User: The target is a DUF3368 domain-containing protein from Gemmatimonadota.

Target sequence: MIVISDSSSLIAVAAVGHLEVLRGLYGEVVVPHAVWTEVTARDRPGAADIRIATWIRVASVRNRALISDLPQRVGAGEGEAMVLAQELSADLLLIDERKARKTALQLGLPVTGIIGVLLEAKKAGLISAIKPILDQMEAVVAFRLKRSLYNAAVRAAGE

Starting minibinder: QPLTKAELFYLFDYFQNLVRRGLVSPDDPFLGYLYEKLDRKYKRWIARSADDDDDDDEPFNPDDD

Co-folded model of the target and the binder:
Amino acid sequence: MIVISDSSSLIAVAAVGHLEVLRGLYGEVVVPHAVWTEVTARDRPGAADIRIATWIRVASVRNRALISDLPQRVGAGEGEAMVLAQELSADLLLIDERKARKTALQLGLPVTGIIGVLLEAKKAGLISAIKPILDQMEAVVAFRLKRSLYNAAVRAAGE
Amino acid sequence: QPLTKAELFYLFDYFQNLVRRGLVSPDDPFLGYLYEKLDRKYKRWIARSADDDDDDDEPFNPDDD
């Protein structure tokens, strides 16, 4: 199973002390170099845990021209993650930014985000509830969902 | 409280990923009904440019296109 992550998903999960959830669900997560540089930056919450996570593999995009050919402008890490997902035939791509998610879906990529990760983790018994983790992400890294999406996620979790 | 289009399609992504990975049966009657109702709207929504999604924050109406 090949799972590729963008920066924001890794940062949010690591900052609240739940980085091991990704290992539990997926075993290994692959990130492009632009993502690795960002998520391991000094003084970023959770960066120390990411730096020592041997199950996070860094991979290079081979065909960088495809990044500029994307149908919409996205961040550098997001563009690398999408093209890497195409090159590796990824089973899942973790992206949370709305425009980037839709761009990845237009490429036919299998996309999820933080809510999908937390719902899956609860279903697998790796966490007991998603609501406290979402609340912690908002408090620690200002990861804030629109209220309707927050409520829908908590309801989907049965909470 | 009604979901917006964007919220509903976000959750639909999660469901599709579970089915693709064999973690949920595609034969579940409730999920099969939701899939049938949403699939055409979802594919149309994906085909639109991300810069053109001004109505994504509107409540979802299953009777709308």

Model: All structures and binding outcomes here are computed predictions, not measurements.

User: In the first trial, is the binder predicted to bind better with R20->Q and L23->E?

Model: No, worse, and the model cannot place it reliably. In the starting design, our reference, first-helix R20 rests against target P110, while loop residue L23 grazes target E120 and K123. Glutamine shortens the reach to P110, and glutamate may be repelled by E120. Either could be responsible.

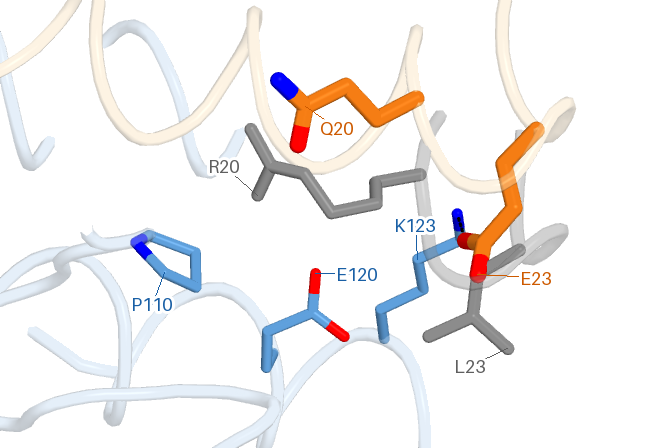
Binder mutations L23->E and R20->Q near target P110, E120 and K123, with old side chains gray, new ones orange and target residues blue. Here and below, any dashes link polar atoms that lie close in one sampled model; the discussion ignores those that don't recur across predictions.

User: Does the variant with L23->Y and I46->H still hold onto the target as well?

Model: No, it is predicted to hold on less well, with no dependable pose. Second-helix I46 lies against target L105 and Q106, a patch that may suit polar histidine poorly. The bulkier tyrosine could also contribute.

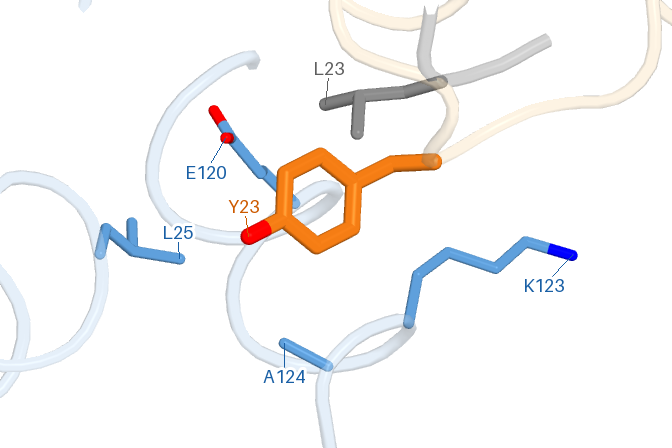
L23->Y near target E120, K123 and A124.

User: Is it correct that Y10->W, D51->Y and D56->S together outperform the reference?

Model: Incorrect; the variant is predicted to underperform, and its placement is uncertain. First-helix Y10 hydrogen-bonds to target D96 and the backbone of I114 and I115, an arrangement tryptophan is unlikely to reproduce. The other mutations remove the charges behind two salt bridges, binder D51 to target K99 and binder D56 to target R98.

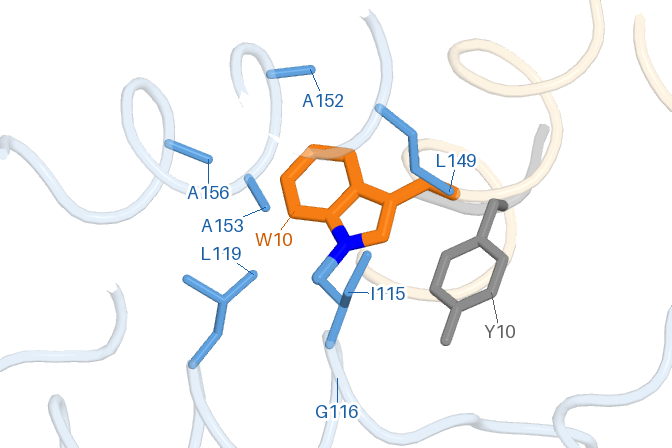
Y10->W near target I115, L119 and L149.

User: Should I expect D13->N with D56->S to boost binding?

Model: No, expect a decline, with no convincing complex. First-helix D13 pairs with target R101, and third-helix D56 with target R98. Neutral side chains cannot form salt bridges, so these arginines probably favor acidic partners, though neither mutation is tested alone.

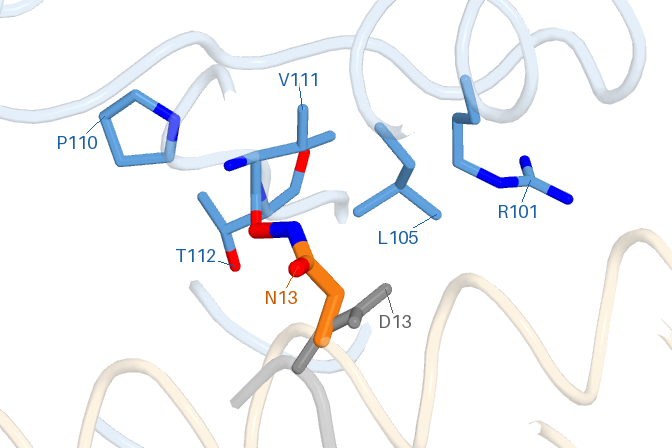
D13->N near target R101, L105 and V111.

User: True or false: the combination of Y14->M, R48->G and D51->T changes binding very little.

Model: False; predicted binding deteriorates, and the pose is unresolved. The ring of binder Y14 covers target G116, L119 and E120, which flexible methionine may do less well. Glycine could loosen the loop where the backbone of binder R48 bonds to target K102 and Q106, and threonine has no charge to offer target K99.

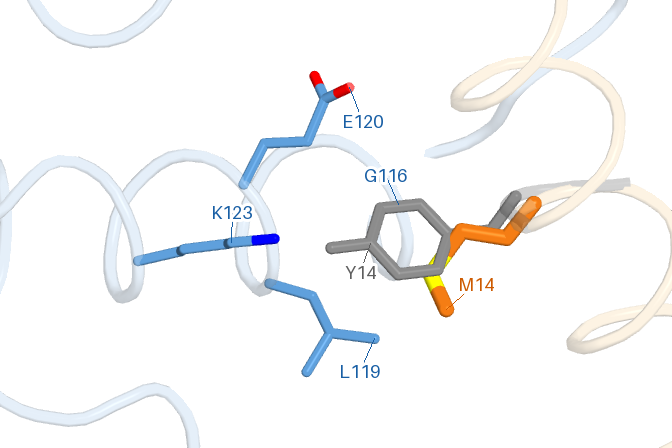
Y14->M near target G116, L119 and E120.

User: Should I expect S49->P to leave binding intact, or change it?

Model: Leave it intact, by the prediction. This loop serine only brushes target Q72, K102 and Q106, and proline still brushes the latter two. Elsewhere, contacts shift with no net benefit: binder L11 gains packing on target L149, for example, while binder E7 loses packing on target S148. The reference stays.

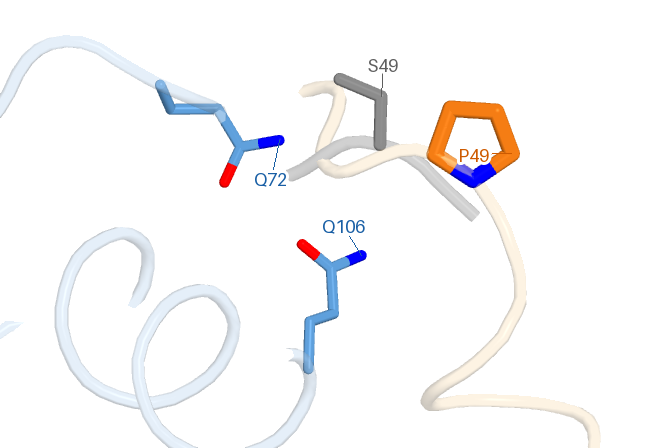
S49->P near target Q72 and Q106.

User: Is binding predicted to be better with L3->R?

Model: No, about the same. Near the binder's N-terminus, L3 sits against target A152, whereas arginine only skims target S148, and the binder adopts a different pose. The leucine seems dispensable, though the changed pose clouds the comparison. The mutation is not kept.

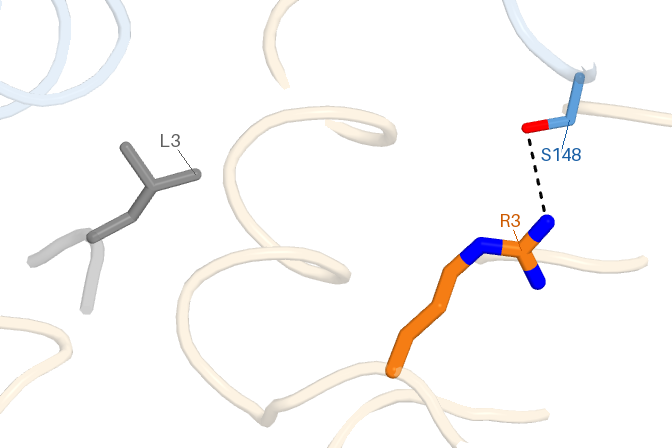
L3->R near target S148, with the old binder laid onto the new pose.

User: With S49->P, D53->E and D54->E, does the binder still hold on as well?

Model: Yes, and it is predicted to hold on even better, so this becomes the reference. In the third helix, D53 has a salt bridge to target K102, whereas E53 merely grazes target R98. Position 54 makes no steady contact either way. Binder A6 gains packing on target R98, and an unfavorable closeness between the positive charges of binder R48 and target K102 disappears, but binder D57 loses its bridge to target K146.

Since S49->P alone is neutral, the gain probably needs one or both glutamates, perhaps because glutamate favors a helix more than aspartate does.

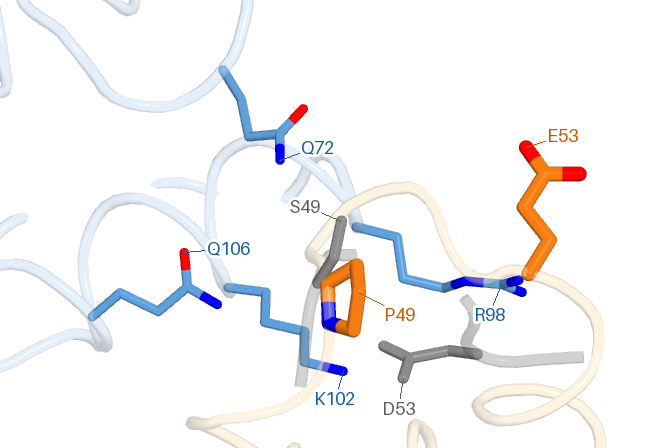
S49->P and D53->E near target Q72, R98, K102 and Q106.

User: Is it correct that K37->R, W45->Y and E53->D together outperform this reference?

Model: Incorrect; the variant is predicted to underperform badly, with no trustworthy pose. Second-helix W45 leans on target K102 and bonds to it through the backbone, and tyrosine offers the lysine a smaller surface. K37 has no steady target contact, but E53->D undoes part of the previous improvement, so the blame may be shared.

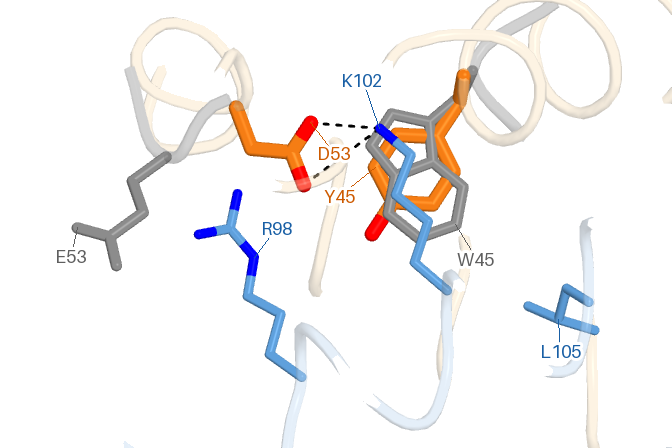
W45->Y and E53->D near target R98, K102 and L105.

User: Should I expect a boost from Q16->Y and V24->A?

Model: Yes, a boost is likely, and both are carried forward. First-helix position 16 has no steady target contact before or after, and alanine gives up loop residue V24's faint touch on target K123. Nearby, binder L18 now packs against K123 and binder R21 against target L92, while binder Y42 leaves target L105. The first helix may be seated better, an indirect effect that cannot be assigned to either mutation.

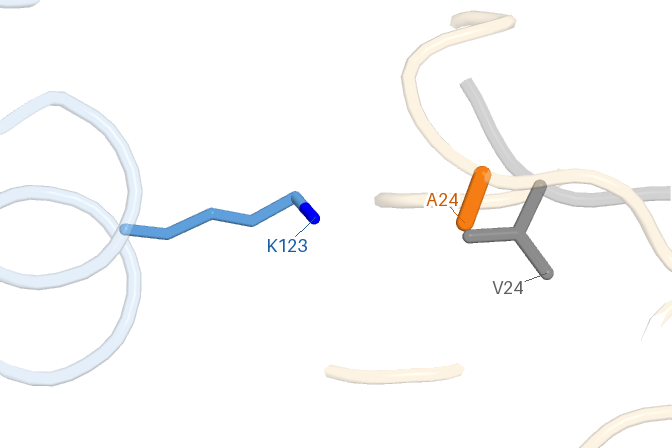
V24->A near target K123.

User: True or false: L3->I, Y10->F and R48->M together change binding very little.

Model: False; predicted binding deteriorates sharply, and no clear pose emerges. Phenylalanine keeps the ring that binder Y10 sets against target R101, G113 and I115, but lacks its hydrogen-bonding hydroxyl. That is my main suspect, since position 3 tolerates arginine and binder R48 bonds through its backbone, but it is not isolated.

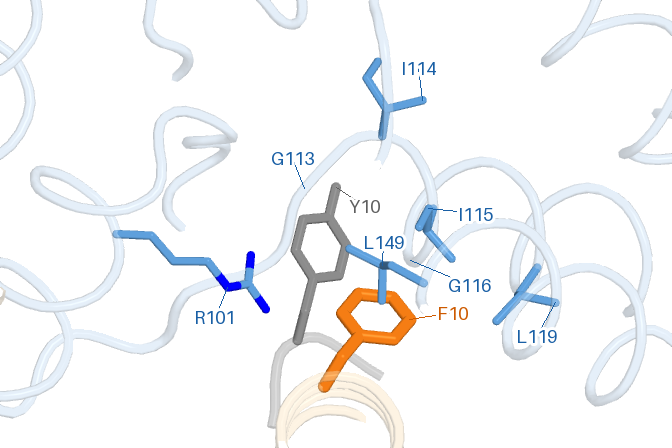
Y10->F near target R101, G113, I114 and I115.

User: Should I expect Q1->E, E7->D and P49->S to leave binding intact, or change it?

Model: Change it, for the worse, according to the model. First-helix E7 hydrogen-bonds to target S148 and packs against L149; the shorter aspartate keeps only the packing. Binder E1 picks up a bond to S148, which Q1 hardly reaches, and position 49 keeps its backbone bond to target K102. Binder D51 bridges to target K99, but binder L18 slips off target K123. Glutamate's reach at position 7 may matter, as may the proline.

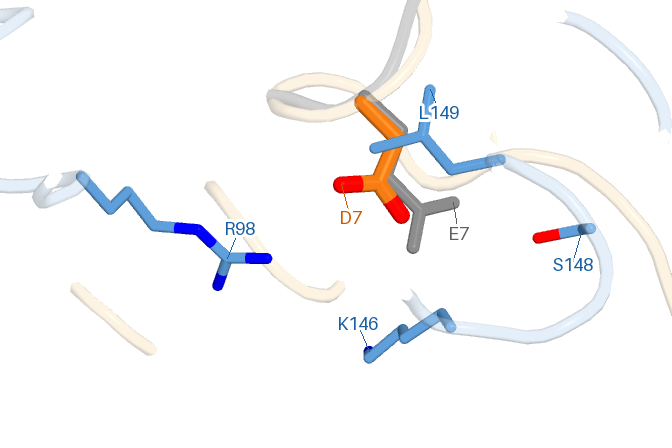
E7->D near target R98, S148 and L149.

User: Does the model have the binder binding better with L11->A and R20->H?

Model: No, far worse, without a settled pose. First-helix L11 fills a hydrophobic patch of target L149, A152 and A153, which alanine would probably leave underpacked. Binder R20 rests on target P110 and bonds to the backbone of D91, a reach histidine may lack.

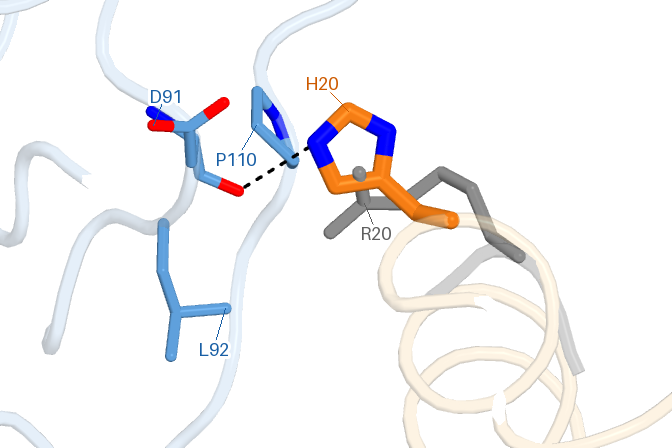
R20->H near target D91, L92 and P110.

User: Does the variant with F9->D, Y10->W and D13->K hold on as well as the reference?

Model: No, it is predicted to hold on far less well, and cannot be positioned with confidence. Lysine puts a positive charge where binder D13 pairs with target R101, and tryptophan again removes Y10's hydroxyl. F9 has no steady target contact, but aspartate there could destabilize the binder's helix.

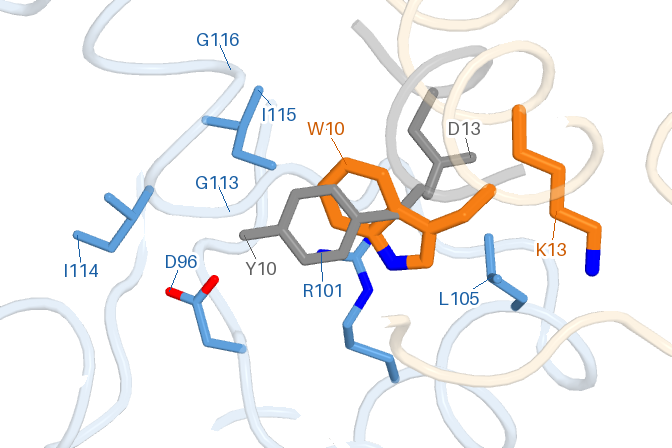
Y10->W and D13->K near target D96, R101 and I115.

User: Is it correct that Q1->E with W45->S outperforms the reference?

Model: Incorrect; it is predicted to underperform by a wide margin, with its docking left uncertain. Binder Q1 only skirts target R147 and S148, and an earlier variant with E1 still docks. Suspicion therefore falls on serine, which removes the large ring that binder W45 lays against target K102.

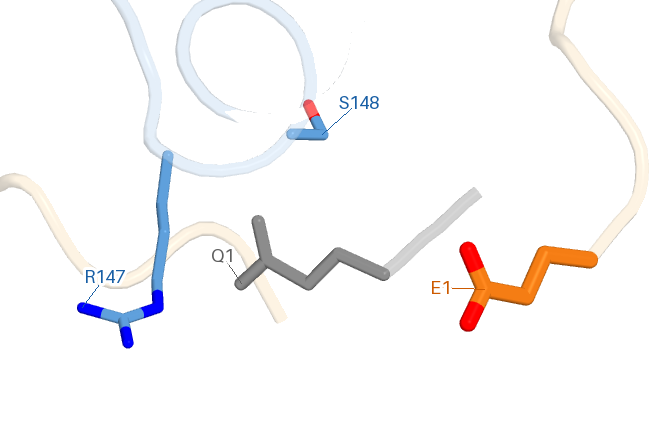
Q1->E near target R147 and S148, with the variant laid onto the earlier design's pose.

User: Should I expect L34->S to boost binding?

Model: Yes, a large boost is predicted, and the mutation is kept. Neither leucine nor serine at this loop position touches the target steadily. Yet the first helix gains packing: binder L11 on target I115, binder D13 on target V111 and binder L18 on target E120. Binder R21 loses its packing on target L92, as does binder D56 on target R98. Serine may let the binder settle differently, but its own contacts do not explain the gain.

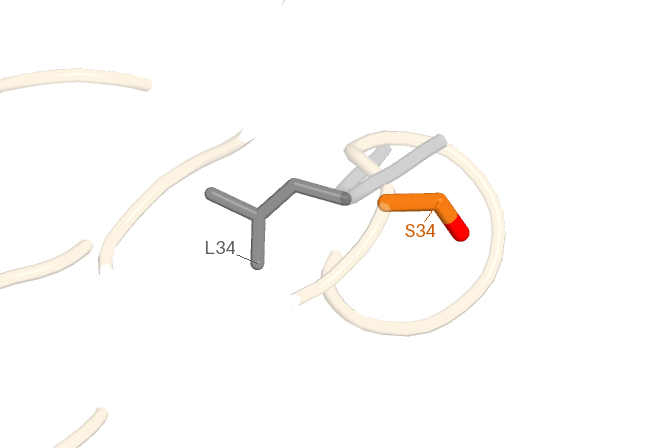
L34->S, with no target residue close enough to be drawn.

User: Which design is best overall?

Model: This one, carrying Q16->Y, V24->A, L34->S, S49->P, D53->E and D54->E. It has a confidently modelled interface and is predicted to bind far better than the starting design.

Final sequence: QPLTKAELFYLFDYFYNLVRRGLASPDDPFLGYSYEKLDRKYKRWIARPADDEEDDDEPFNPDDD

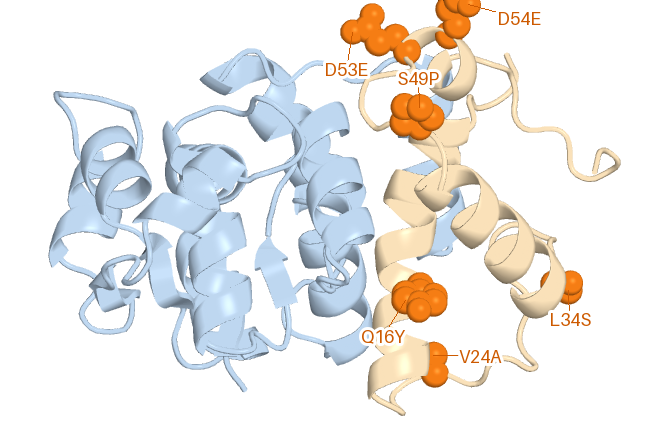
The final complex, with the target pale blue, the binder pale orange and side chains that differ from the start as orange spheres.

User: What does this target want from a binder?

Model: The predictions favor a first helix with tyrosine at 10 to hydrogen-bond with target D96 and the I114 and I115 backbone, leucine at 11 for the patch around target L149, and an aromatic ring at 14 over target G116 and L119. Around these, they favor binder E7 reaching target S148, and binder R20 and R21 reaching target D91 and E120, respectively.

Along the target's basic helix, they favor acids at binder 13, 56 and 57 facing target R101, R98 and K102, and large hydrophobic side chains at binder 45 and 46 against target K102 and L105.

Variants that drop Y10's hydroxyl, shrink L11 or W45, or neutralize or reverse D13 all fare worse in the predictions, though always alongside other mutations. The predicted gains come from preserving those anchors and changing positions with little lasting contact, most clearly with serine at 34.